The starting design is a 78-residue minibinder that lays its fourth strand alongside a strand of its target, oxidized purine nucleoside triphosphate hydrolase from Negativicoccus succinicivorans, and rests its second helix against a target helix. All structures and binding effects described here are computed, not measured.

Target sequence: MKPTTLVFVRRDDGAVLLGKKRRGFGVDKWNGFGGKVRSGESLRQAAVRELQEEAGLIAQPEHLVLTGHLQFRFEDHPELNHPATIYIADLYEGLPKPTEEMEPKWFYPNAVPYEEMWSGDHLWLPQLLAGHAIKGMILFAEDQEEIIAFELREVERESLRDDMG

Starting binder sequence: MSLDEELKRRLREYRALLESIRNVLRVYSDVEAQLERIEFRPDTVTVTLRLRRRDGSSIRVVVVRFRNGQLTRSMERI

Modelled complex:
């Protein structure tokens, strides 16, 4: 499985930045910013690179807050299976801007468009936005919409590890 | 901890637990949901739901709220 990263940007007033994906896997869904880790790249390097590429924001790897490890699995499509290391970015430079990949928009937590996100994000994103660290797995059916199994745990943040320790 | 602090903490725990259950039901929007059990223990509250789908299949969801405020949720087919 190829490791991935996912970054949720948080503004001082509690709003979260999401991007509506313009192409590729997950097109037309709102999500955080991220993607596959490249050869020679750390998880945090990938996260800040993807954030810049997809939303135009500049963040330092050491400023990201490690907040989740999720395994996304797909019935009958193991090539889609991937671990995601999830970060919160609340220290960054710049203003979000549209890119070829994403159309960014701020949402207050009570206005997050869960019906236009991957199914199952309602199971874990509210906890992350409330400041909890999350670990677990979600198994999607072949249609990539139905969730046929999940296990999701709030954990102590200090129990999470990435390649920077 | 004072009794007042304990009551406030329990109310926050129940609100978070309820919202977690609501989020599960949003993910499974076309089910008949039944409460199988609520179990209160000193350090946890465990809620077990049975969700029956229109095709007759069922899933069981278990939500555990720990005293420290953490939640665990899991699901499996029955």
């Amino acid at each position: 499985m190829k490791p991935t990263t996912l970054v949720f940007v948080r503004r001082d007033d509690g709003a979260v930045l999401l991007g509506k994906k313009r192409r590729g896997f997950g097109v037309d869904k709102w999500n955080g910013f991220g993607g596959k880790v490249r050869s020679g790249e750390s998880l945090r390097q990938a996260a800040v690179r993807e954030l810049q590429e997809e939303a135009g924001l500049i963040a330092q790897p050491e400023h990201l807050v490690l907040t989740g490890h999720l395994q996304f699995r797909f019935e009958d499509h193991p090539e889609l299976n991937h671990p995601a290391t999830i970060y919160i970015a609340d220290l960054y430079e710049g203003l979000p801007k549209p890119t070829e990949e994403m159309e960014p928009k701020w949402f207050y937590p009570n206005a997050v468009p869960y019906e236009e996100m991957w199914s199952g994000d309602h199971l874990w994103l509210p906890q992350l936005l409330a400041g909890h660290a999350i670990k677990g797995m979600i198994l999607f059916a072949e249609d990539q919409e139905e969730i046929i199994a999940f296990e999701l745990r709030e954990v102590e943040r200090e129990s999470l590890r990435d390649d920077m320790g | 901890m004072s009794l007042d602090e304990e009551l406030k903490r329990r109310l926050r725990e129940y609100r978070a637990l309820l919202e977690s259950i609501r989020n599960v039901l949003r993910v499974y929007s076309d089910v008949e949901a039944q409460l199988e059990r609520i179990e209160f223990r000193p350090d946890t509250v465990t809620v077990t739901l049975r969700l029956r789908r229109r095709d007759g299949s069922s899933i069981r969801v278990v939500v555990v709220r720990f005293r420290n405020g953490q939640l665990t949720r899991s699901m499996e087919r029955i």

The strands pair through backbone hydrogen bonds from binder L71, R73 and M75 to target E154, L152 and F150. Binder N23, V24, R26 and V27 cover the area around target H122 and L123, while binder Y28 reaches target I147 and F150. Each step below is compared with the baseline, meaning the best design so far.

Step 1 introduces R77W, and with it in place the binder is predicted to underperform the baseline by a wide margin. Binder R77, near the end of the fourth strand, lies against target I148. With tryptophan there, no reliable bound arrangement emerges. The rigid indole may be too bulky for the site, though there are no new contacts to confirm this.

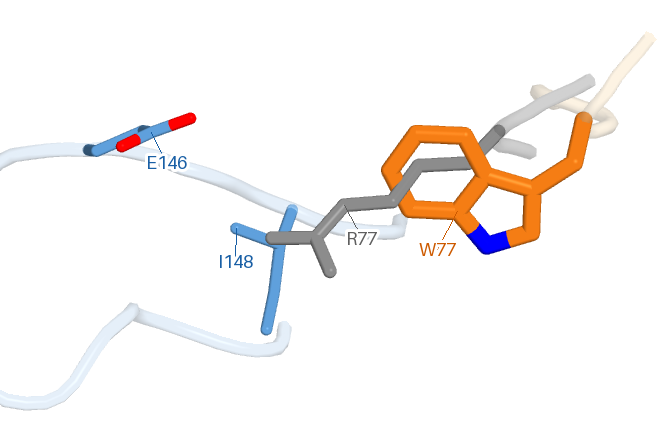
R77W laid onto the earlier pose near target E146 and I148, with the old side chain in gray, the new one in orange and target residues in blue. Only one of the repeated predictions is pictured each time, with dashes for its possible hydrogen bonds; only those that persist from model to model count as bonds in the text.

In step 2, with R53K, the binder is expected to bind about as tightly as before. Binder R53, on the second strand, forms a salt bridge with target E146, and lysine forms one too. Either positive group appears to serve, and the baseline keeps its arginine.

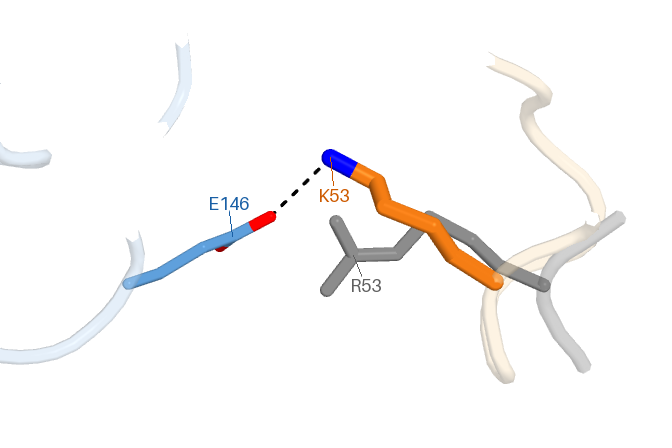
R53K beside target E146.

Step 3 sets S20R+L71I+R73A against the baseline, and the predicted advantage goes to the variant by a large margin. Binder R73 initially hydrogen-bonds to target Q127 and the backbone of L123. Alanine gives up both bonds but stays paired with target L152. Meanwhile binder position 20, on the second helix, goes from a serine that only grazes Q127 to an arginine that lies against it and takes over the bond to L123. Binder I71 keeps both backbone-mediated bonds to target E154, without leucine's packing there.

Elsewhere, binder N23 gains contact with target P126, and binder M75 loses contact with target I147. An arginine may reach the target helix more comfortably from position 20 than from 73, but the gain cannot be assigned to any one mutation. All three enter the baseline.

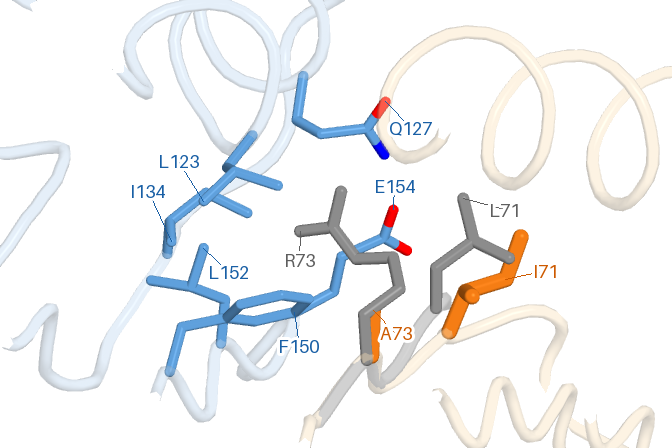
R73A and L71I with target L123, Q127, I134, F150, L152 and E154.

Carrying I71Y in step 4, the binder is modelled to bind far worse than the new baseline. Tyrosine preserves the strand pairing with target E154 and leans against that residue, but the second hydrogen bond from the binder backbone disappears. A large ring may fit this end of the strand less well than compact isoleucine, which stays.

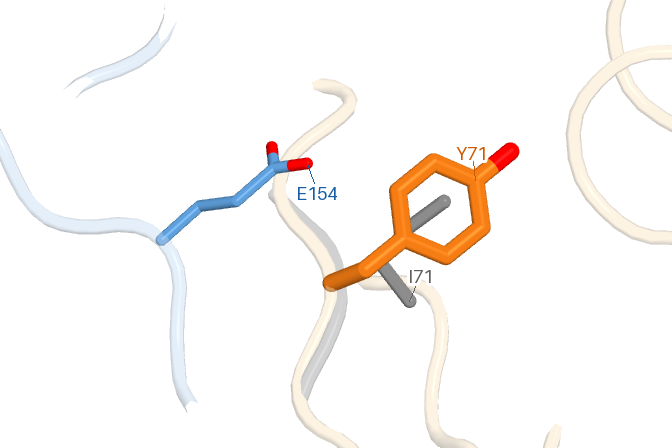
I71Y beside target E154.

The mutation in step 5, I71N, is predicted to be strongly unfavorable for binding. Asparagine retains both of isoleucine's bonds to target E154 and adds a further hydrogen bond and some packing, so the contacts do not explain the loss. One possibility is that isoleucine, being hydrophobic and branched at its beta carbon, supports the strand conformation much better than asparagine does.

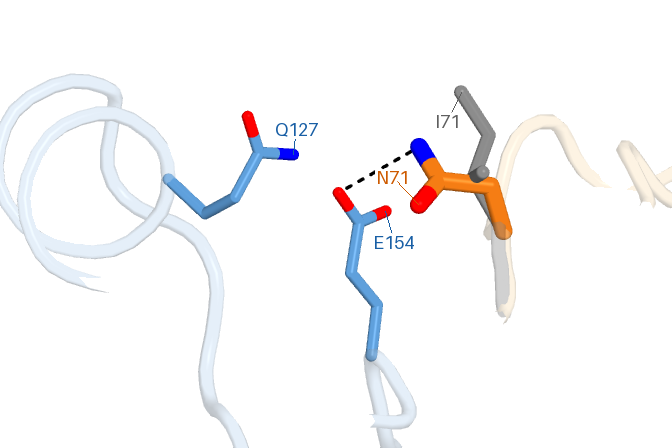
I71N with target Q127 and E154.

With I71K in place in step 6, the binder falls far short of the baseline in predicted binding. Lysine might seem a natural partner for the acidic target E154, yet the variant cannot be placed on the target with confidence. Aromatic, polar and charged replacements all do poorly here, which suggests a preference for an aliphatic side chain. I71 is retained.

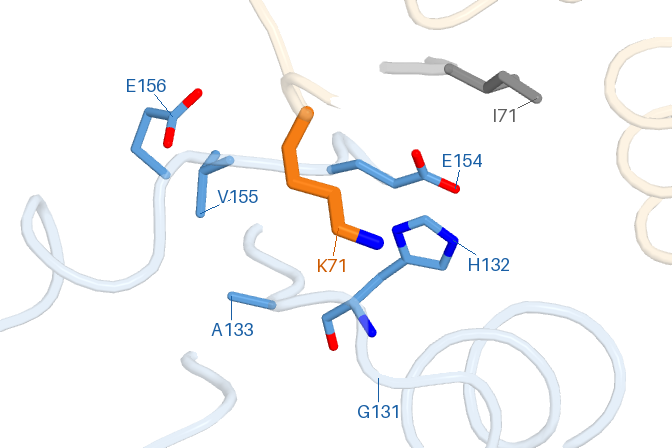
I71K laid onto the earlier pose, with target G131, H132, A133, E154, V155 and E156.

Step 7 makes M75G, and the binder is expected to bind more tightly. Binder M75 spreads over target I148, A149 and F150, whereas glycine keeps only the backbone hydrogen bond with F150. Two residues along, however, binder R77 gains a backbone hydrogen bond with target I148 and a salt bridge with target E75. Glycine usually destabilizes a strand, but here removing the side chain may let the two strands close up and pair over a longer stretch. M75G joins the baseline.

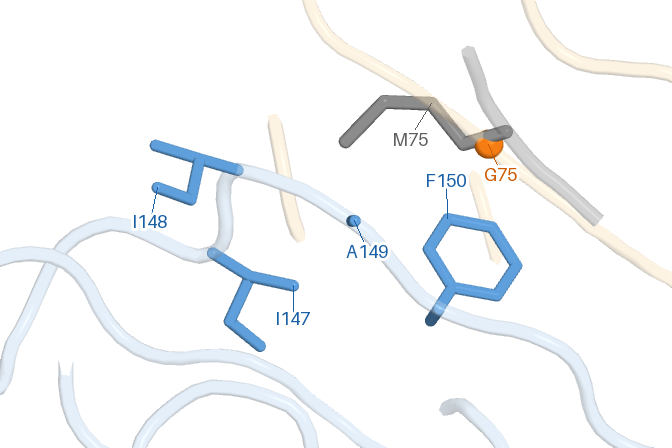
M75G with target I147, I148, A149 and F150.

Step 8 compares N23E+R53I+I59R with the baseline, and the computed advantage lies heavily with the baseline. Before the change, binder N23 touches target H122, R53 bridges to target E146, and I59, on the third strand, contacts target I148. Afterward there is no dependable model of the complex. Isoleucine cannot form the salt bridge, and the other two mutations put charges at packing sites, so any of the three could contribute.

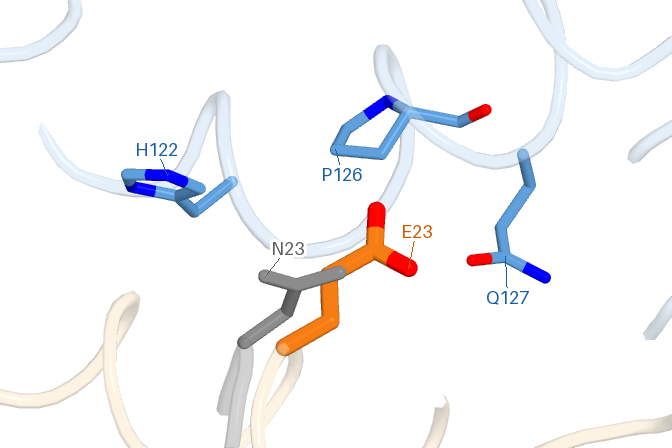
N23E laid onto the earlier pose, with target H122, P126 and Q127.

Carrying A73F in step 9, the binder is predicted to bind worse than the baseline. Phenylalanine keeps the backbone pairing with target L152 and adds hydrophobic contact with target L123, F150 and L152. Binder R20, however, loses its hydrogen bond to the L123 backbone and forms a salt bridge with target E154 instead. The ring seems to displace the arginine from a more useful position, so the extra packing comes at a net cost. A73 remains.

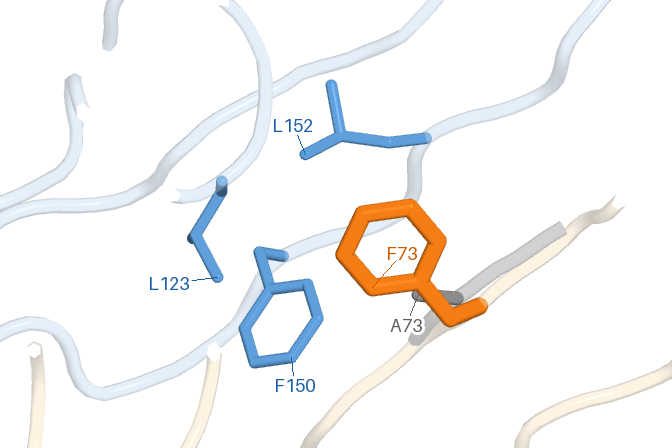
A73F among target L123, F150 and L152.

In step 10, Q70L is computed to be roughly neutral for binding. Binder Q70, on the fourth strand, rests on target E154 and V155 and hydrogen-bonds to E156. Leucine keeps the packing and drops the bond, which suggests that the bond contributes little, as is common where water can compete. The baseline is unchanged.

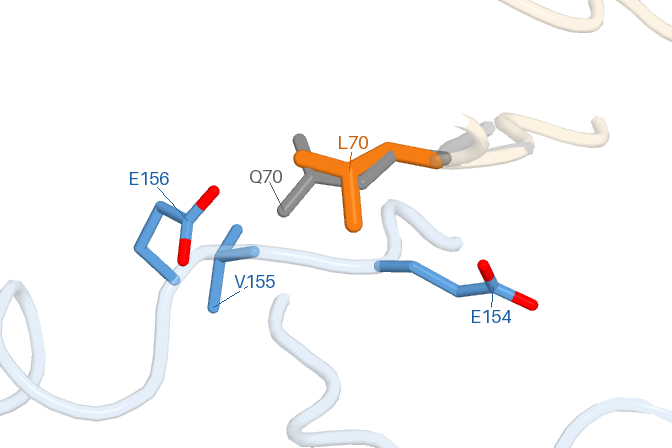
Q70L with target E154, V155 and E156.

With G75F in place in step 11, the binder is predicted to perform far below the baseline. Binder G75 pairs with target F150 through its backbone alone, and the phenylalanine variant finds no convincing way to dock. This fits the idea that the strands need to approach closely here, leaving little room for a ring.

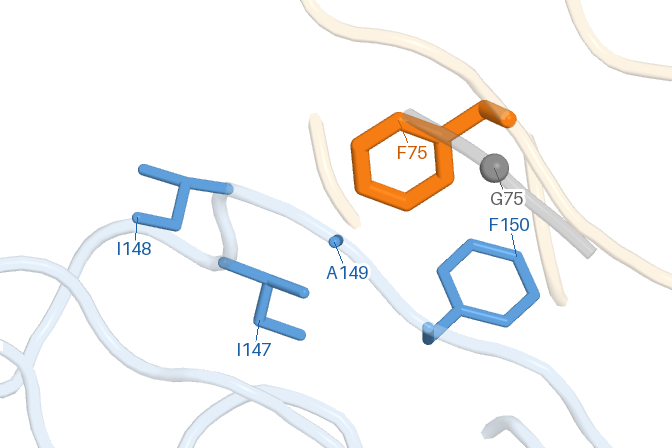
G75F with target I147, I148, A149 and F150.

With V27L+I59Y+G75Y in step 12, the binder is expected to bind much less tightly. Binder Y75 keeps the pairing with target F150, contacts the whole stretch from I147 to F150, and hydrogen-bonds to the I147 backbone. Binder Y59 trades contact with target I148 for a hydrogen bond to E146. On the helix, L27 still touches target H122 but leaves G120 and L123 for I147.

Binder N23 and R26 also stop packing against target H122, and V24 comes away from target L123. A new backbone hydrogen bond from N23 to H122 and a salt bridge from binder R77 to target E146 do not rescue the variant. The three larger side chains together may lever the helix out of its seat, and none is kept.

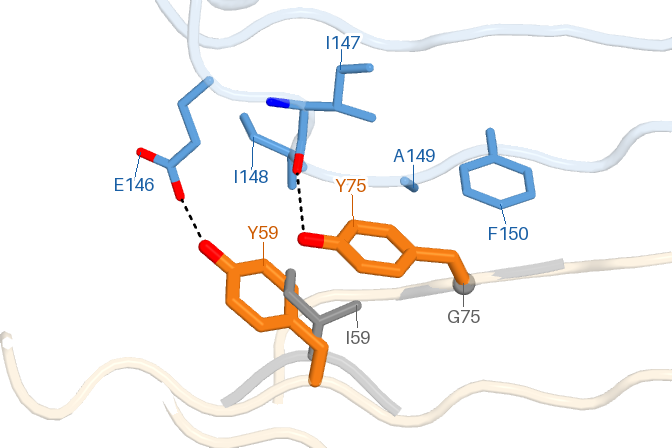
G75Y and I59Y with target E146, I147, I148, A149 and F150.

Step 13 weighs Y28F+I59T+Q70R against the baseline, and predicted binding strongly favors the baseline. Binder Y28, in a loop, hydrogen-bonds to the backbone of target I147 and lies against I147 and F150, but phenylalanine lacks the hydroxyl for that bond. Binder I59 and Q70 ordinarily meet target I148 and E154 through E156, respectively. In the variant the binder shifts, and none of the three new residues holds a consistent contact. Binder N23, V24 and V27 also lose their contacts with target H122, F150 and G120. The missing hydroxyl is a plausible cause, but this step does not isolate it.

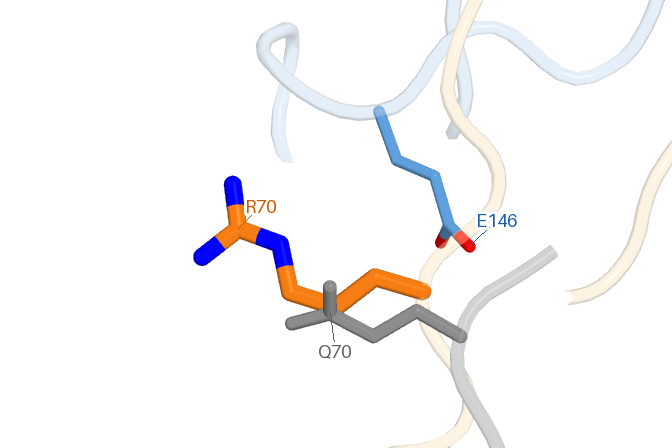
Q70R with target E146, the old binder laid onto the new pose.

Carrying R77M in step 14, the binder is modelled to bind better than the baseline. Methionine preserves both the backbone hydrogen bond and the packing with target I148. The salt bridge to target E75 is lost, as is the contact of binder V24 with target F150, so the contacts alone do not account for the gain. A flexible, nonpolar side chain may suit I148 better than charged arginine or the bulky tryptophan tried on the starting design. R77M is carried forward.

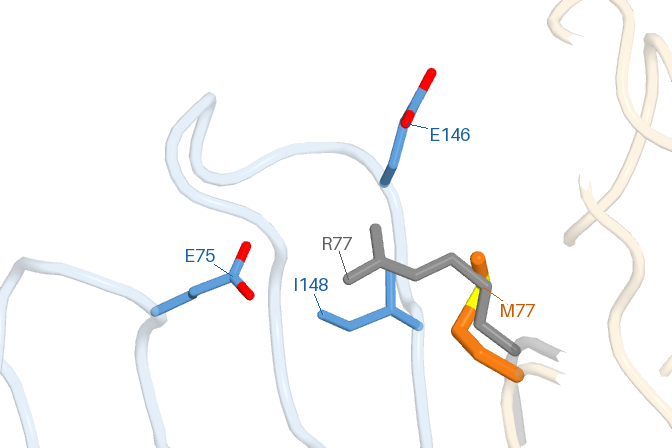
R77M with target E75, E146 and I148.

Step 15 repeats Q70L on this baseline, and it is again predicted to be about neutral. Leucine stays against target E154 and V155 and forfeits the bond to E156, while binder I71 picks up contact with E154. A tie in two backgrounds strengthens the inference that the bond is dispensable. The baseline keeps Q70.

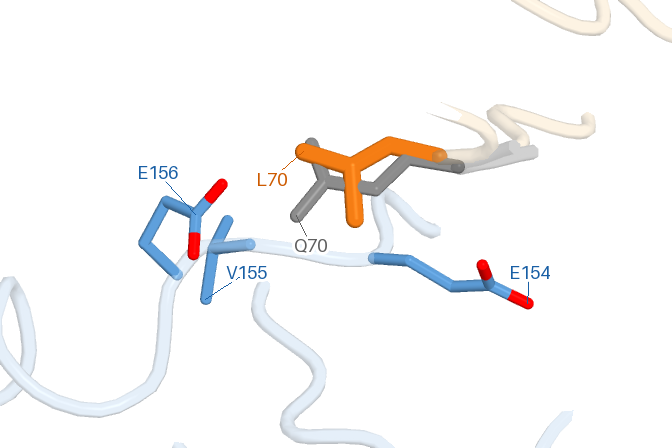
Q70L beside target E154, V155 and E156.

With R20V+Q70L+E76P in place in step 16, the binder is predicted to trail the baseline badly. Binder V20 loses arginine's bond to the backbone of target L123 and scarcely reaches Q127. L70 touches target E154 through E156 without glutamine's hydrogen bond, and P76 presses on target I148 and A149, which E76 only brushes. Binder V27, Y28 and M77 lose packing against target H122, I147 and I148, respectively. Since Q70L alone is neutral, suspicion falls on the loss of R20 and on proline, which lacks a backbone NH and tends to distort strands, though their effects cannot be separated.

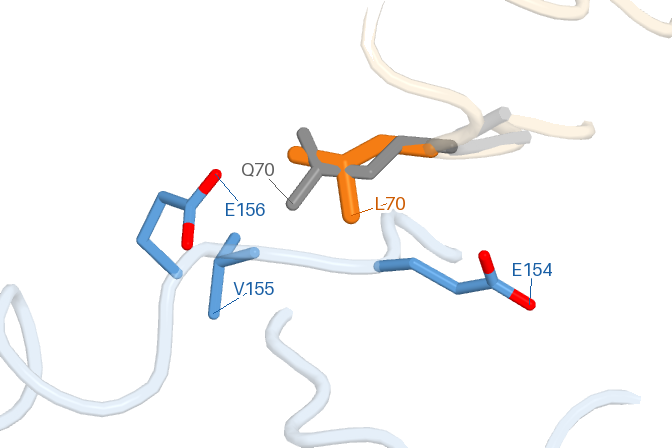
Q70L shown with target E154, V155 and E156.

With I59T+Q70R+G75M in step 17, the binder is expected to bind far less tightly. In the baseline, binder I59 only skims target I147 and I148, Q70 meets target E154 through E156, and G75 pairs with target F150. The variant yields no trustworthy complex to compare. Restoring methionine reverses the favorable mutation of step 7, but I59T and Q70R also appear in the unfavorable step 13, so the cause remains open.

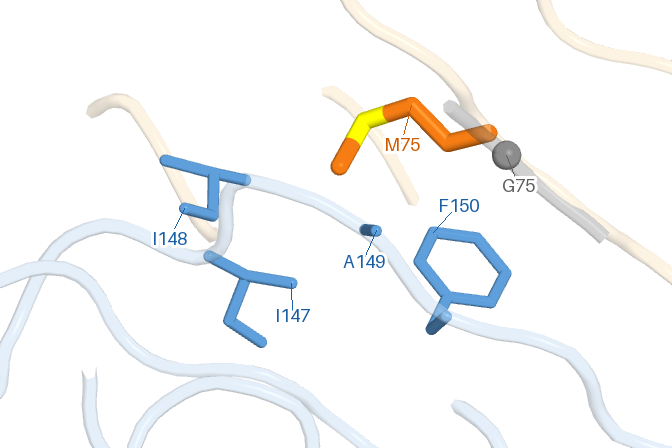
G75M with target I147, I148, A149 and F150.

The best design overall is the baseline set in step 14, which carries S20R+L71I+R73A+M75G+R77M. It is predicted to bind far better than the starting design, and its interface is modelled with confidence.

Final binder sequence: MSLDEELKRRLREYRALLERIRNVLRVYSDVEAQLERIEFRPDTVTVTLRLRRRDGSSIRVVVVRFRNGQITASGEMI

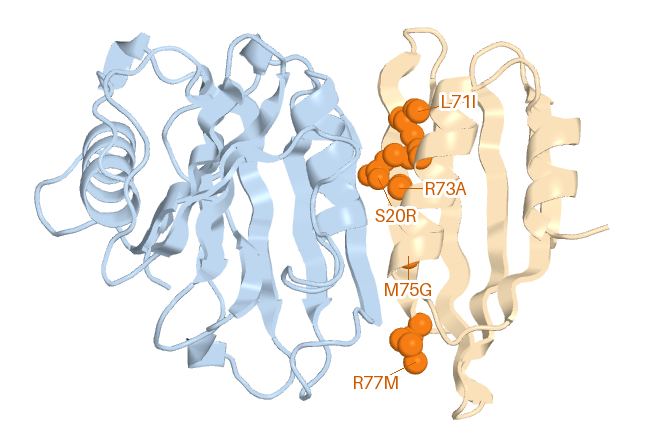
The final complex, with the target in pale blue, the binder in pale orange and the side chains that differ from the start as orange spheres.

Against this target, the predictions favor a binder strand whose backbone pairs with target E154, L152, F150 and I148 from positions 71, 73, 75 and 77. They favor isoleucine at 71, a small alanine at 73, glycine at 75 and a flexible, nonpolar methionine at 77. In the preferred arrangement, binder R20 bonds to the backbone of target L123, while N23, V24, R26 and V27 stay seated around target H122 and L123. Binder Y28 bonds to the backbone of target I147 and, with V61, covers target F150. Arginine or lysine serves at binder position 53, opposite target E146, and glutamine or leucine serves at 70.

The predictions disfavor aromatic rings at the four pairing positions and asparagine or lysine at 71. With less certainty, because these mutations come only in groups, they also argue against proline in the pairing strand and against removing R20, the Y28 hydroxyl or the charge at 53. Close backbone pairing and a well-seated helix appear to matter more here than additional side-chain contacts.